The target was a DUF3885 domain-containing protein from Burkholderiales.

Target sequence: MKQTKASAEWSKNFPNAAPAGFLCRDAYADRWLRIHSLPESKRYAESESERLELLRRHNTVASDILGEDSDCILFLGQFGSDKIWQDDLDTPLNGILPVYAMTYEYDDDEWQFFSVPVRWQRARFDDLILAKANDLTGPVMFANTKLGTAYSPYDGGADLFYSMQSNLERAKLNYSAWLSGRDNSL

Starting minibinder: MRLSIRQMRALVEKYAPGVDFDDFVREVWREFSGSDDFDDDDSTSSGNPKGYIFLVKLQRAVLALVA

Folding the sequences together gives this model.
Amino acid sequence: MKQTKASAEWSKNFPNAAPAGFLCRDAYADRWLRIHSLPESKRYAESESERLELLRRHNTVASDILGEDSDCILFLGQFGSDKIWQDDLDTPLNGILPVYAMTYEYDDDEWQFFSVPVRWQRARFDDLILAKANDLTGPVMFANTKLGTAYSPYDGGADLFYSMQSNLERAKLNYSAWLSGRDNSL
Amino acid sequence: MRLSIRQMRALVEKYAPGVDFDDFVREVWREFSGSDDFDDDDSTSSGNPKGYIFLVKLQRAVLALVA
């Protein structure tokens, strides 16, 4: 069976995991950094000022790791019998229909991933980021397949995957106030 | 469409008011995990693979309950 173009581009940089942040953390632990979305590890924004802070942190790290105006692949995951149209596609992508990219089998469960080419720009994906942060979507991953980097928002934070150790070490310093201490605390 | 925990609670409170949502969540977790080790922060976090899978299964159970 022929591999999709998006799956092939993803696998060049991340051959051992599907494009979901929580599926990549173990396989790429030495490339991984997690930030918290809000002070004191608060998981959900409840006020406009908290929503703005969440978006500020997410857009800062995403622009840094992906590159402003960079060509990326946006991967959108779903689990089991979830339907793609039930994910946040109508809100942030306004009728752009992502196409099948890959299937990932874990245990007896099946994850499906769809993709759409996008250009990363600060604030362009705020609705999608907020929807994922409020658990209204499946996994969301932006990948710069040229740089080999990835950004995945989730409820309470973001997963960042670097291609170069020097960039990872710089990020640890730059985002030190946002770090979670590398545990599963949300 | 995915529902948040808050949205699921609201549905149960509105359409199945005799059901204690927190007890319902723990029962679904017990069926899903085979354990009583439910943790509000870890078990329902979509930032973890087990938490995300649980949220999917919890939503299915809530929709069946309120249908």

All structures and binding outcomes here were computed, and none was tested by experiment.

The first trial combined Q7S, S46M and Y52I. Binder Q7 grazed target L136, loop residue S46 hydrogen-bonded to target K132, D135 and D155, and Y52 in helix 3 lay against target F79, W111, G138 and P139. Basically, the swaps pushed predicted binding far downward. No reliable pose emerged. Losing the serine hydroxyl and the aromatic ring plausibly hurt, but the effects could not be separated.

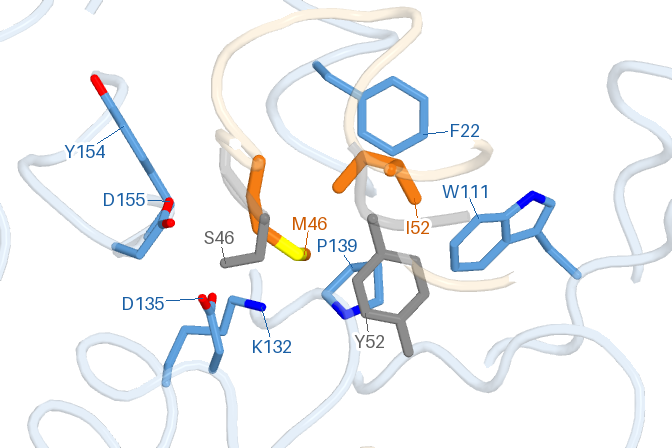
S46M and Y52I, with old side chains in gray and new in orange, near target residues in blue, including W111, K132, D135 and D155. Dashes in these pictures mark polar contacts in a single prediction; a bond that most other predictions lack is treated as absent in the text.

Trial 2 made V12I in helix 1, where the valine had no lasting contact with the target. The modelled complex held about as tightly as the starting one. Isoleucine stayed clear of the target too, so its extra carbon presumably had little to do, and the swap was not kept.

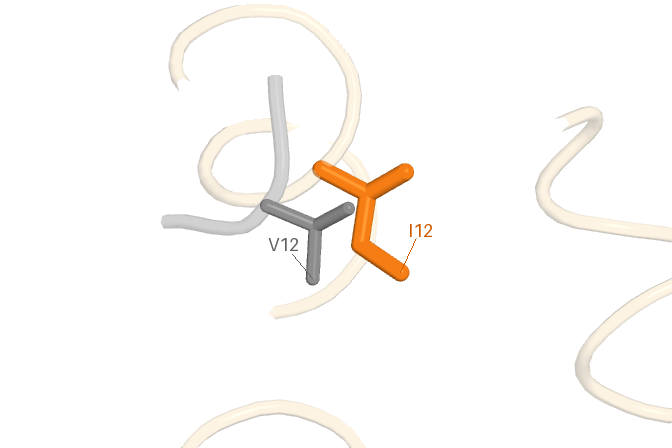
V12I, with no target residue near enough to show.

Trial 3 brought together M1R, R2L and W29Y. Binder M1, at the N-terminus, and W29, in helix 2, had no persistent partners, while R2 rested on target L136 and T137. What the variant did to predicted binding was reduce it. Its placement was uncertain. I suspected the loss of R2, the only one of the three in steady contact, but that swap was not isolated.

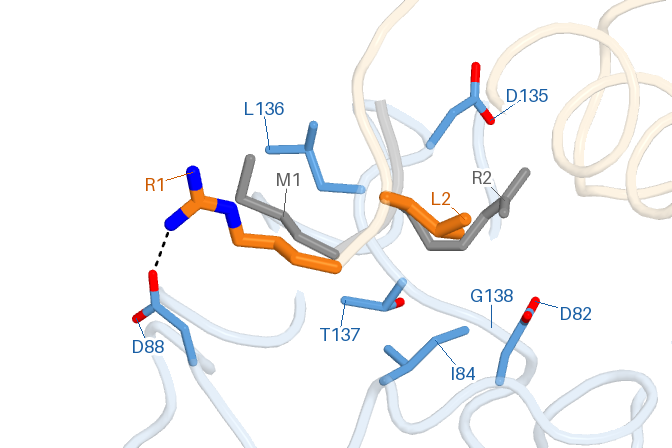
R2L and M1R near target D82, I84, L136 and T137.

Trial 4 changed only the unengaged terminal methionine. After M1Q, the binder was expected to hold on about as tightly as before. The glutamine brushed target D90, and binder T44 gained a backbone hydrogen bond to target R43. Apparently these added little, and the starting design remained the best design so far.

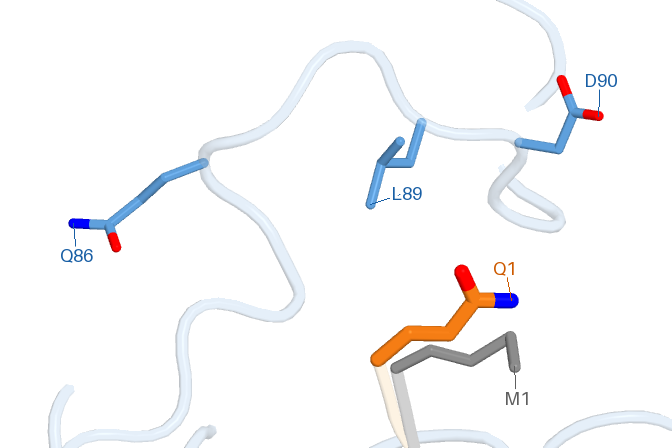
M1Q beside target Q86, L89 and D90.

Trial 5 tried Y52V, replacing the ring that lay against target F79, W111, G138 and P139. The variant probably bound worse, going by the prediction. It had no dependable pose, but a short, branched valine seemed unlikely to cover the broad nonpolar patch that tyrosine had spanned.

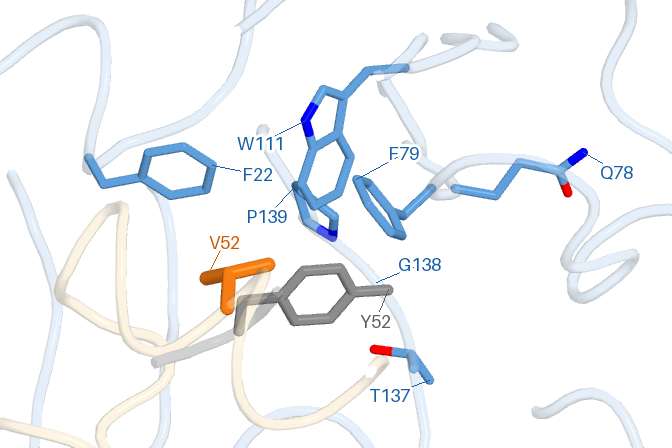
Y52V among target F22, F79, W111, G138 and P139.

In trial 6 it was R2I, L3M and R6H under evaluation. In the binder's N-terminal loop, R2 leaned on target L136 and T137 and L3 skimmed target D135, while R6 in helix 1 formed a salt bridge with target E46. The result was a looser predicted binder, with no trustworthy pose. Removing two positive charges near acidic target residues was a reasonable explanation, since histidine is mostly neutral.

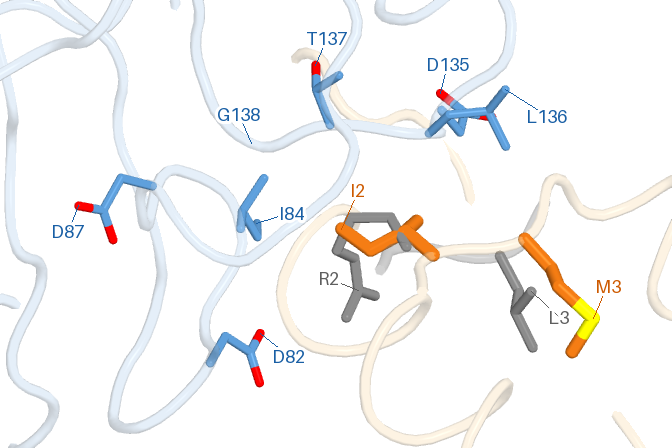
R2I and L3M near target D82, I84, D135, L136 and T137.

Trial 7 combined M1S, R2I and I53W. Binder M1 had no regular partner, R2 met target L136 and T137, and I53 in helix 3 nestled against target F79 and W111. The swaps drove computed binding sharply downward and left the binding mode unresolved. Tryptophan may have been too bulky beside those two rings, though losing R2 could also have contributed.

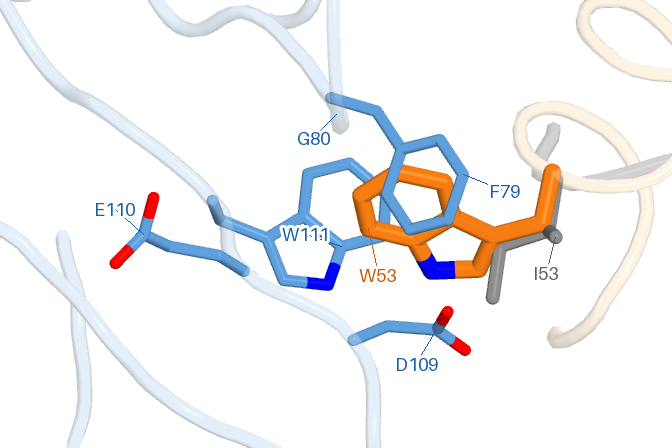
I53W laid onto the earlier design's pose, near target F79, D109 and W111.

Trial 8 made Q7R in helix 1, where glutamine only just reached target L136. The complex was predicted to be less tight than that of the best design so far, still the starting sequence. The variant could not be placed reliably, and so slight an original contact did not explain the loss.

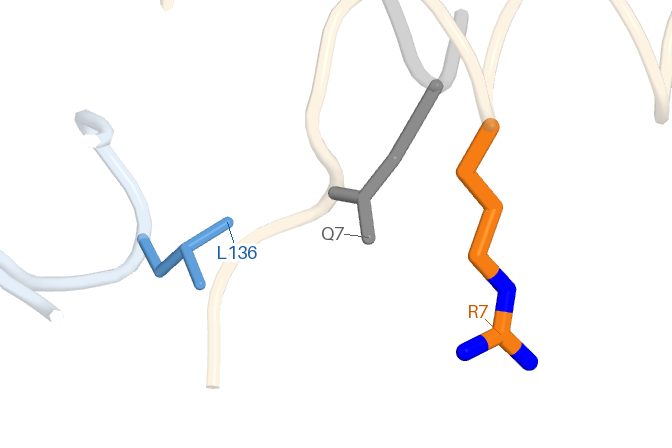
Q7R beside target L136.

Trial 9 put A64E into helix 3, at an alanine with no steady hold on the target. What this did to predicted binding was improve it, and E64 was carried forward. The glutamate found no stable target partner either, so the contacts offered no reason for the gain.

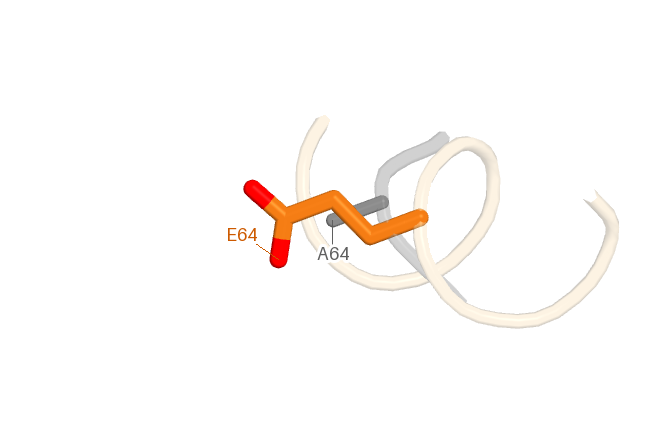
A64E, with no target residue within drawing range.

Trial 10 altered the loop before helix 3 with S45E, S46Y and N48L. Binder S45 hydrogen-bonded to target D155, and S46 to target K132, D135 and, through its backbone, D155. Binder N48 lightly touched target F22, R25 and L186. After these swaps, the modelled binder held on far more loosely than the best design so far. No convincing pose remained. Larger side chains probably fitted this polar site poorly, and E45 may have been repelled by target D155.

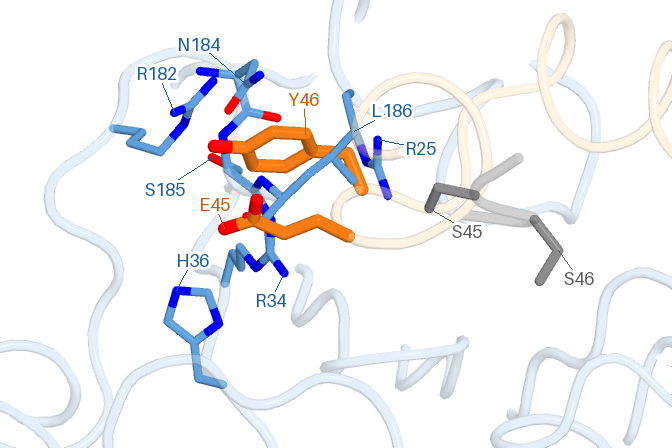
S46Y and S45E laid onto the earlier design's pose, near target R25, R34, R182 and L186.

Trial 11 made P49V early in helix 3, where proline sat against target F22. This variant was predicted to bind far better, and it became the best design so far. Valine kept that contact and also reached target Y106 and W111, although binder Y52 lost touch with target F79. The branched aliphatic side chain likely filled this aromatic pocket more fully than the proline ring had.

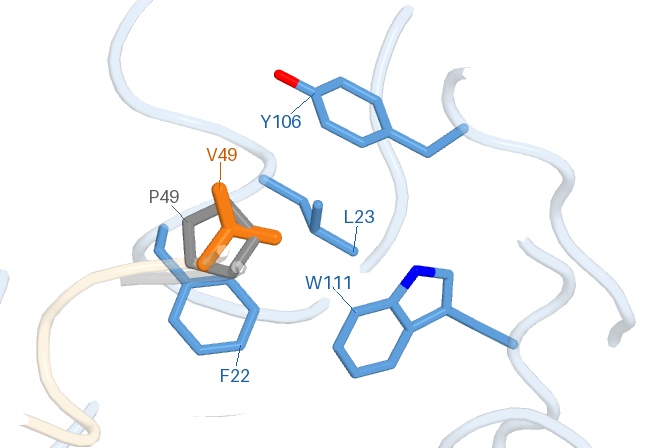
P49V among target F22, L23, Y106 and W111.

Trial 12 evaluated M1R, I5L and D42Y. Binder M1 now grazed target K83 and D90, while I5 in helix 1 and loop residue D42 had no consistent contacts. The result was a tighter predicted binder, and all three swaps were kept. R1 made the same glancing contacts and L5 no lasting ones, but Y42 settled against target N184 and L186. New hydrogen bonds joined binder T44 to target R43 and binder S46 to the backbone of target D155. The backbone of binder G47 traded target D155 for R34, and binder V56 left target D82. The tyrosine's packing and the adjusted loop could have explained the gain, but no swap could be credited alone.

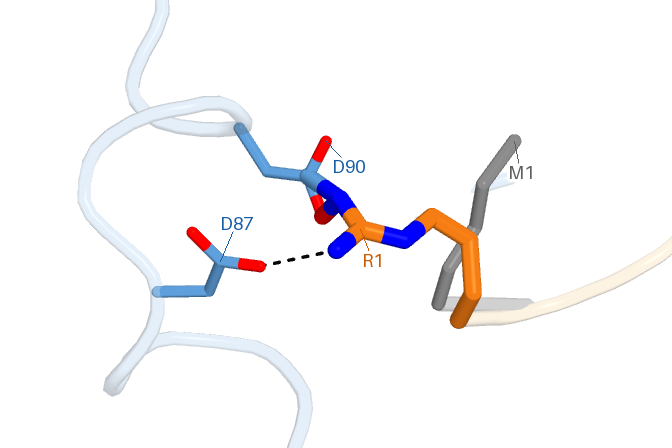
M1R near target D87 and D90.

Trial 13 made V49P, restoring proline where valine now touched target F22, L23, Y106 and W111. Basically, this pushed predicted binding downward, so valine stayed. Of those four, proline reached only F22. The three newly gained loop hydrogen bonds vanished, while binder G47 regained target D155 and binder Y52 regained target F79. This suggested that valine both filled the pocket and influenced how the neighbouring loop sat.

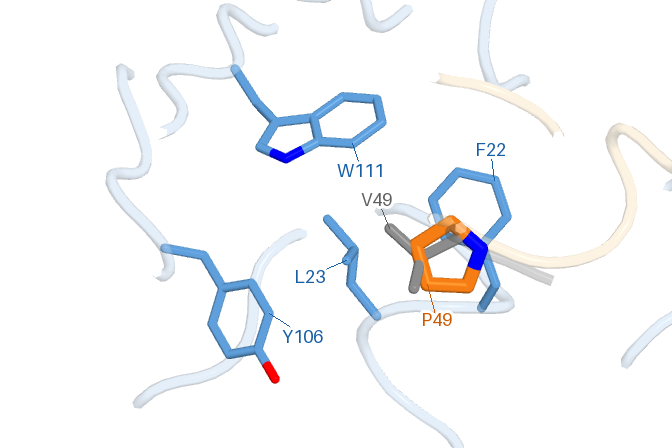
V49P among target F22, L23, Y106 and W111.

Trial 14 reversed a charge with R1E, where arginine had been skimming target K83 and D90. The computed complex was far weaker than that of the best design so far, and its geometry was uncertain. Repulsion from target D87 and D90 seemed a likely cause, consistent with methionine, glutamine and arginine all having been accommodated here.

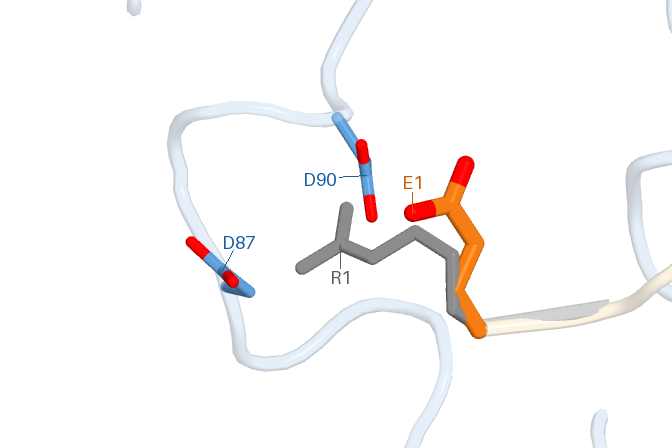
R1E laid onto the earlier design's pose, near target D87 and D90.

Trial 15 combined T44H, V49A and R60L. Binder loop residue T44 hydrogen-bonded to target R43. In helix 3, V49 contacted target F22, L23, Y106 and W111, and R60 hydrogen-bonded to target S81. What the variant did to expected binding was reduce it greatly. H44 kept the bond to target R43, but A49 reached only target F22, and L60 had no steady partner. Backbone hydrogen bonds from binder D40 and G47 to target R43 and R34, respectively, also disappeared. An underfilled pocket would have fitted the proline results, although the other swaps may have shared the blame.

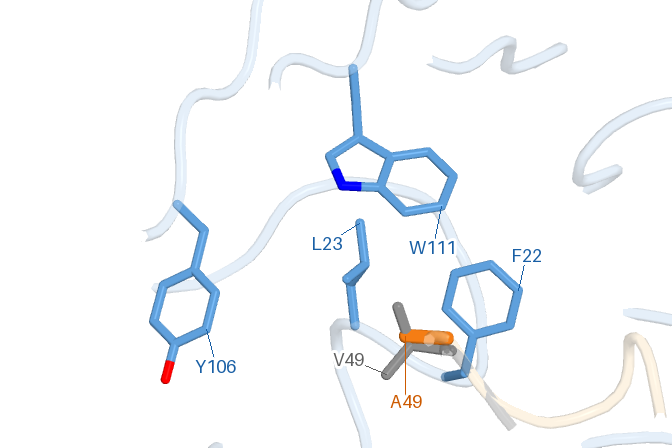
V49A among target F22, L23, Y106 and W111.

The best design overall came from trial 12. It carried M1R, I5L, D42Y, P49V and A64E, had a confidently modelled interface, and was predicted to bind far better than the start.

Final sequence: RRLSLRQMRALVEKYAPGVDFDDFVREVWREFSGSDDFDDDYSTSSGNVKGYIFLVKLQRAVLELVA

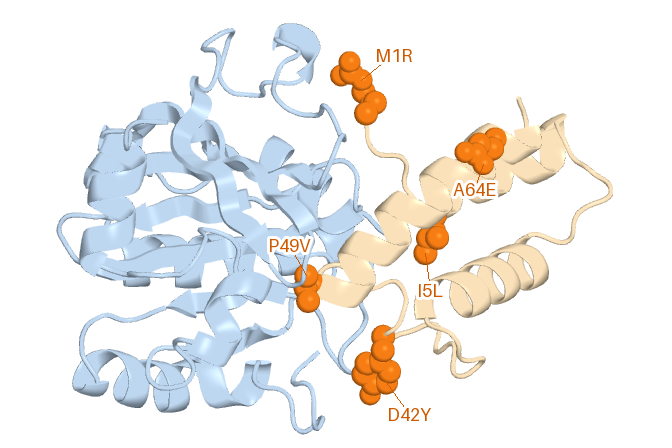
The whole final complex, with the target pale blue, the binder pale orange and side chains changed from the start as orange spheres.

For this target, the predictions favored a hydrophobic face on binder helix 3 beside a hydrogen-bonding loop. The clearest preferences were valine at binder position 49, reaching target F22, L23, Y106 and W111, and tyrosine at 52, covering target F22, W111, G138 and P139. Binder I53 and V56 extended that face over target F79, and R60 bonded to target S81. In the loop, the favored design kept small residues, T44, S45, S46 and G47, against target R34, R43, K132, D135 and D155. Binder D41 paired with target R182, and Y42 lay on target N184 and L186. Near the N-terminus it retained R2, which formed a salt bridge with target D82 and rested on target I84, L136 and T137. Binder E64 helped for no evident reason.

The predictions argued against proline at binder position 49, valine at 52, an acidic residue at 1 and arginine at 7. Less certainly, because those swaps came in groups, they also disfavored alanine at 49, bulkier residues at 45, 46 or 53, and giving up R2.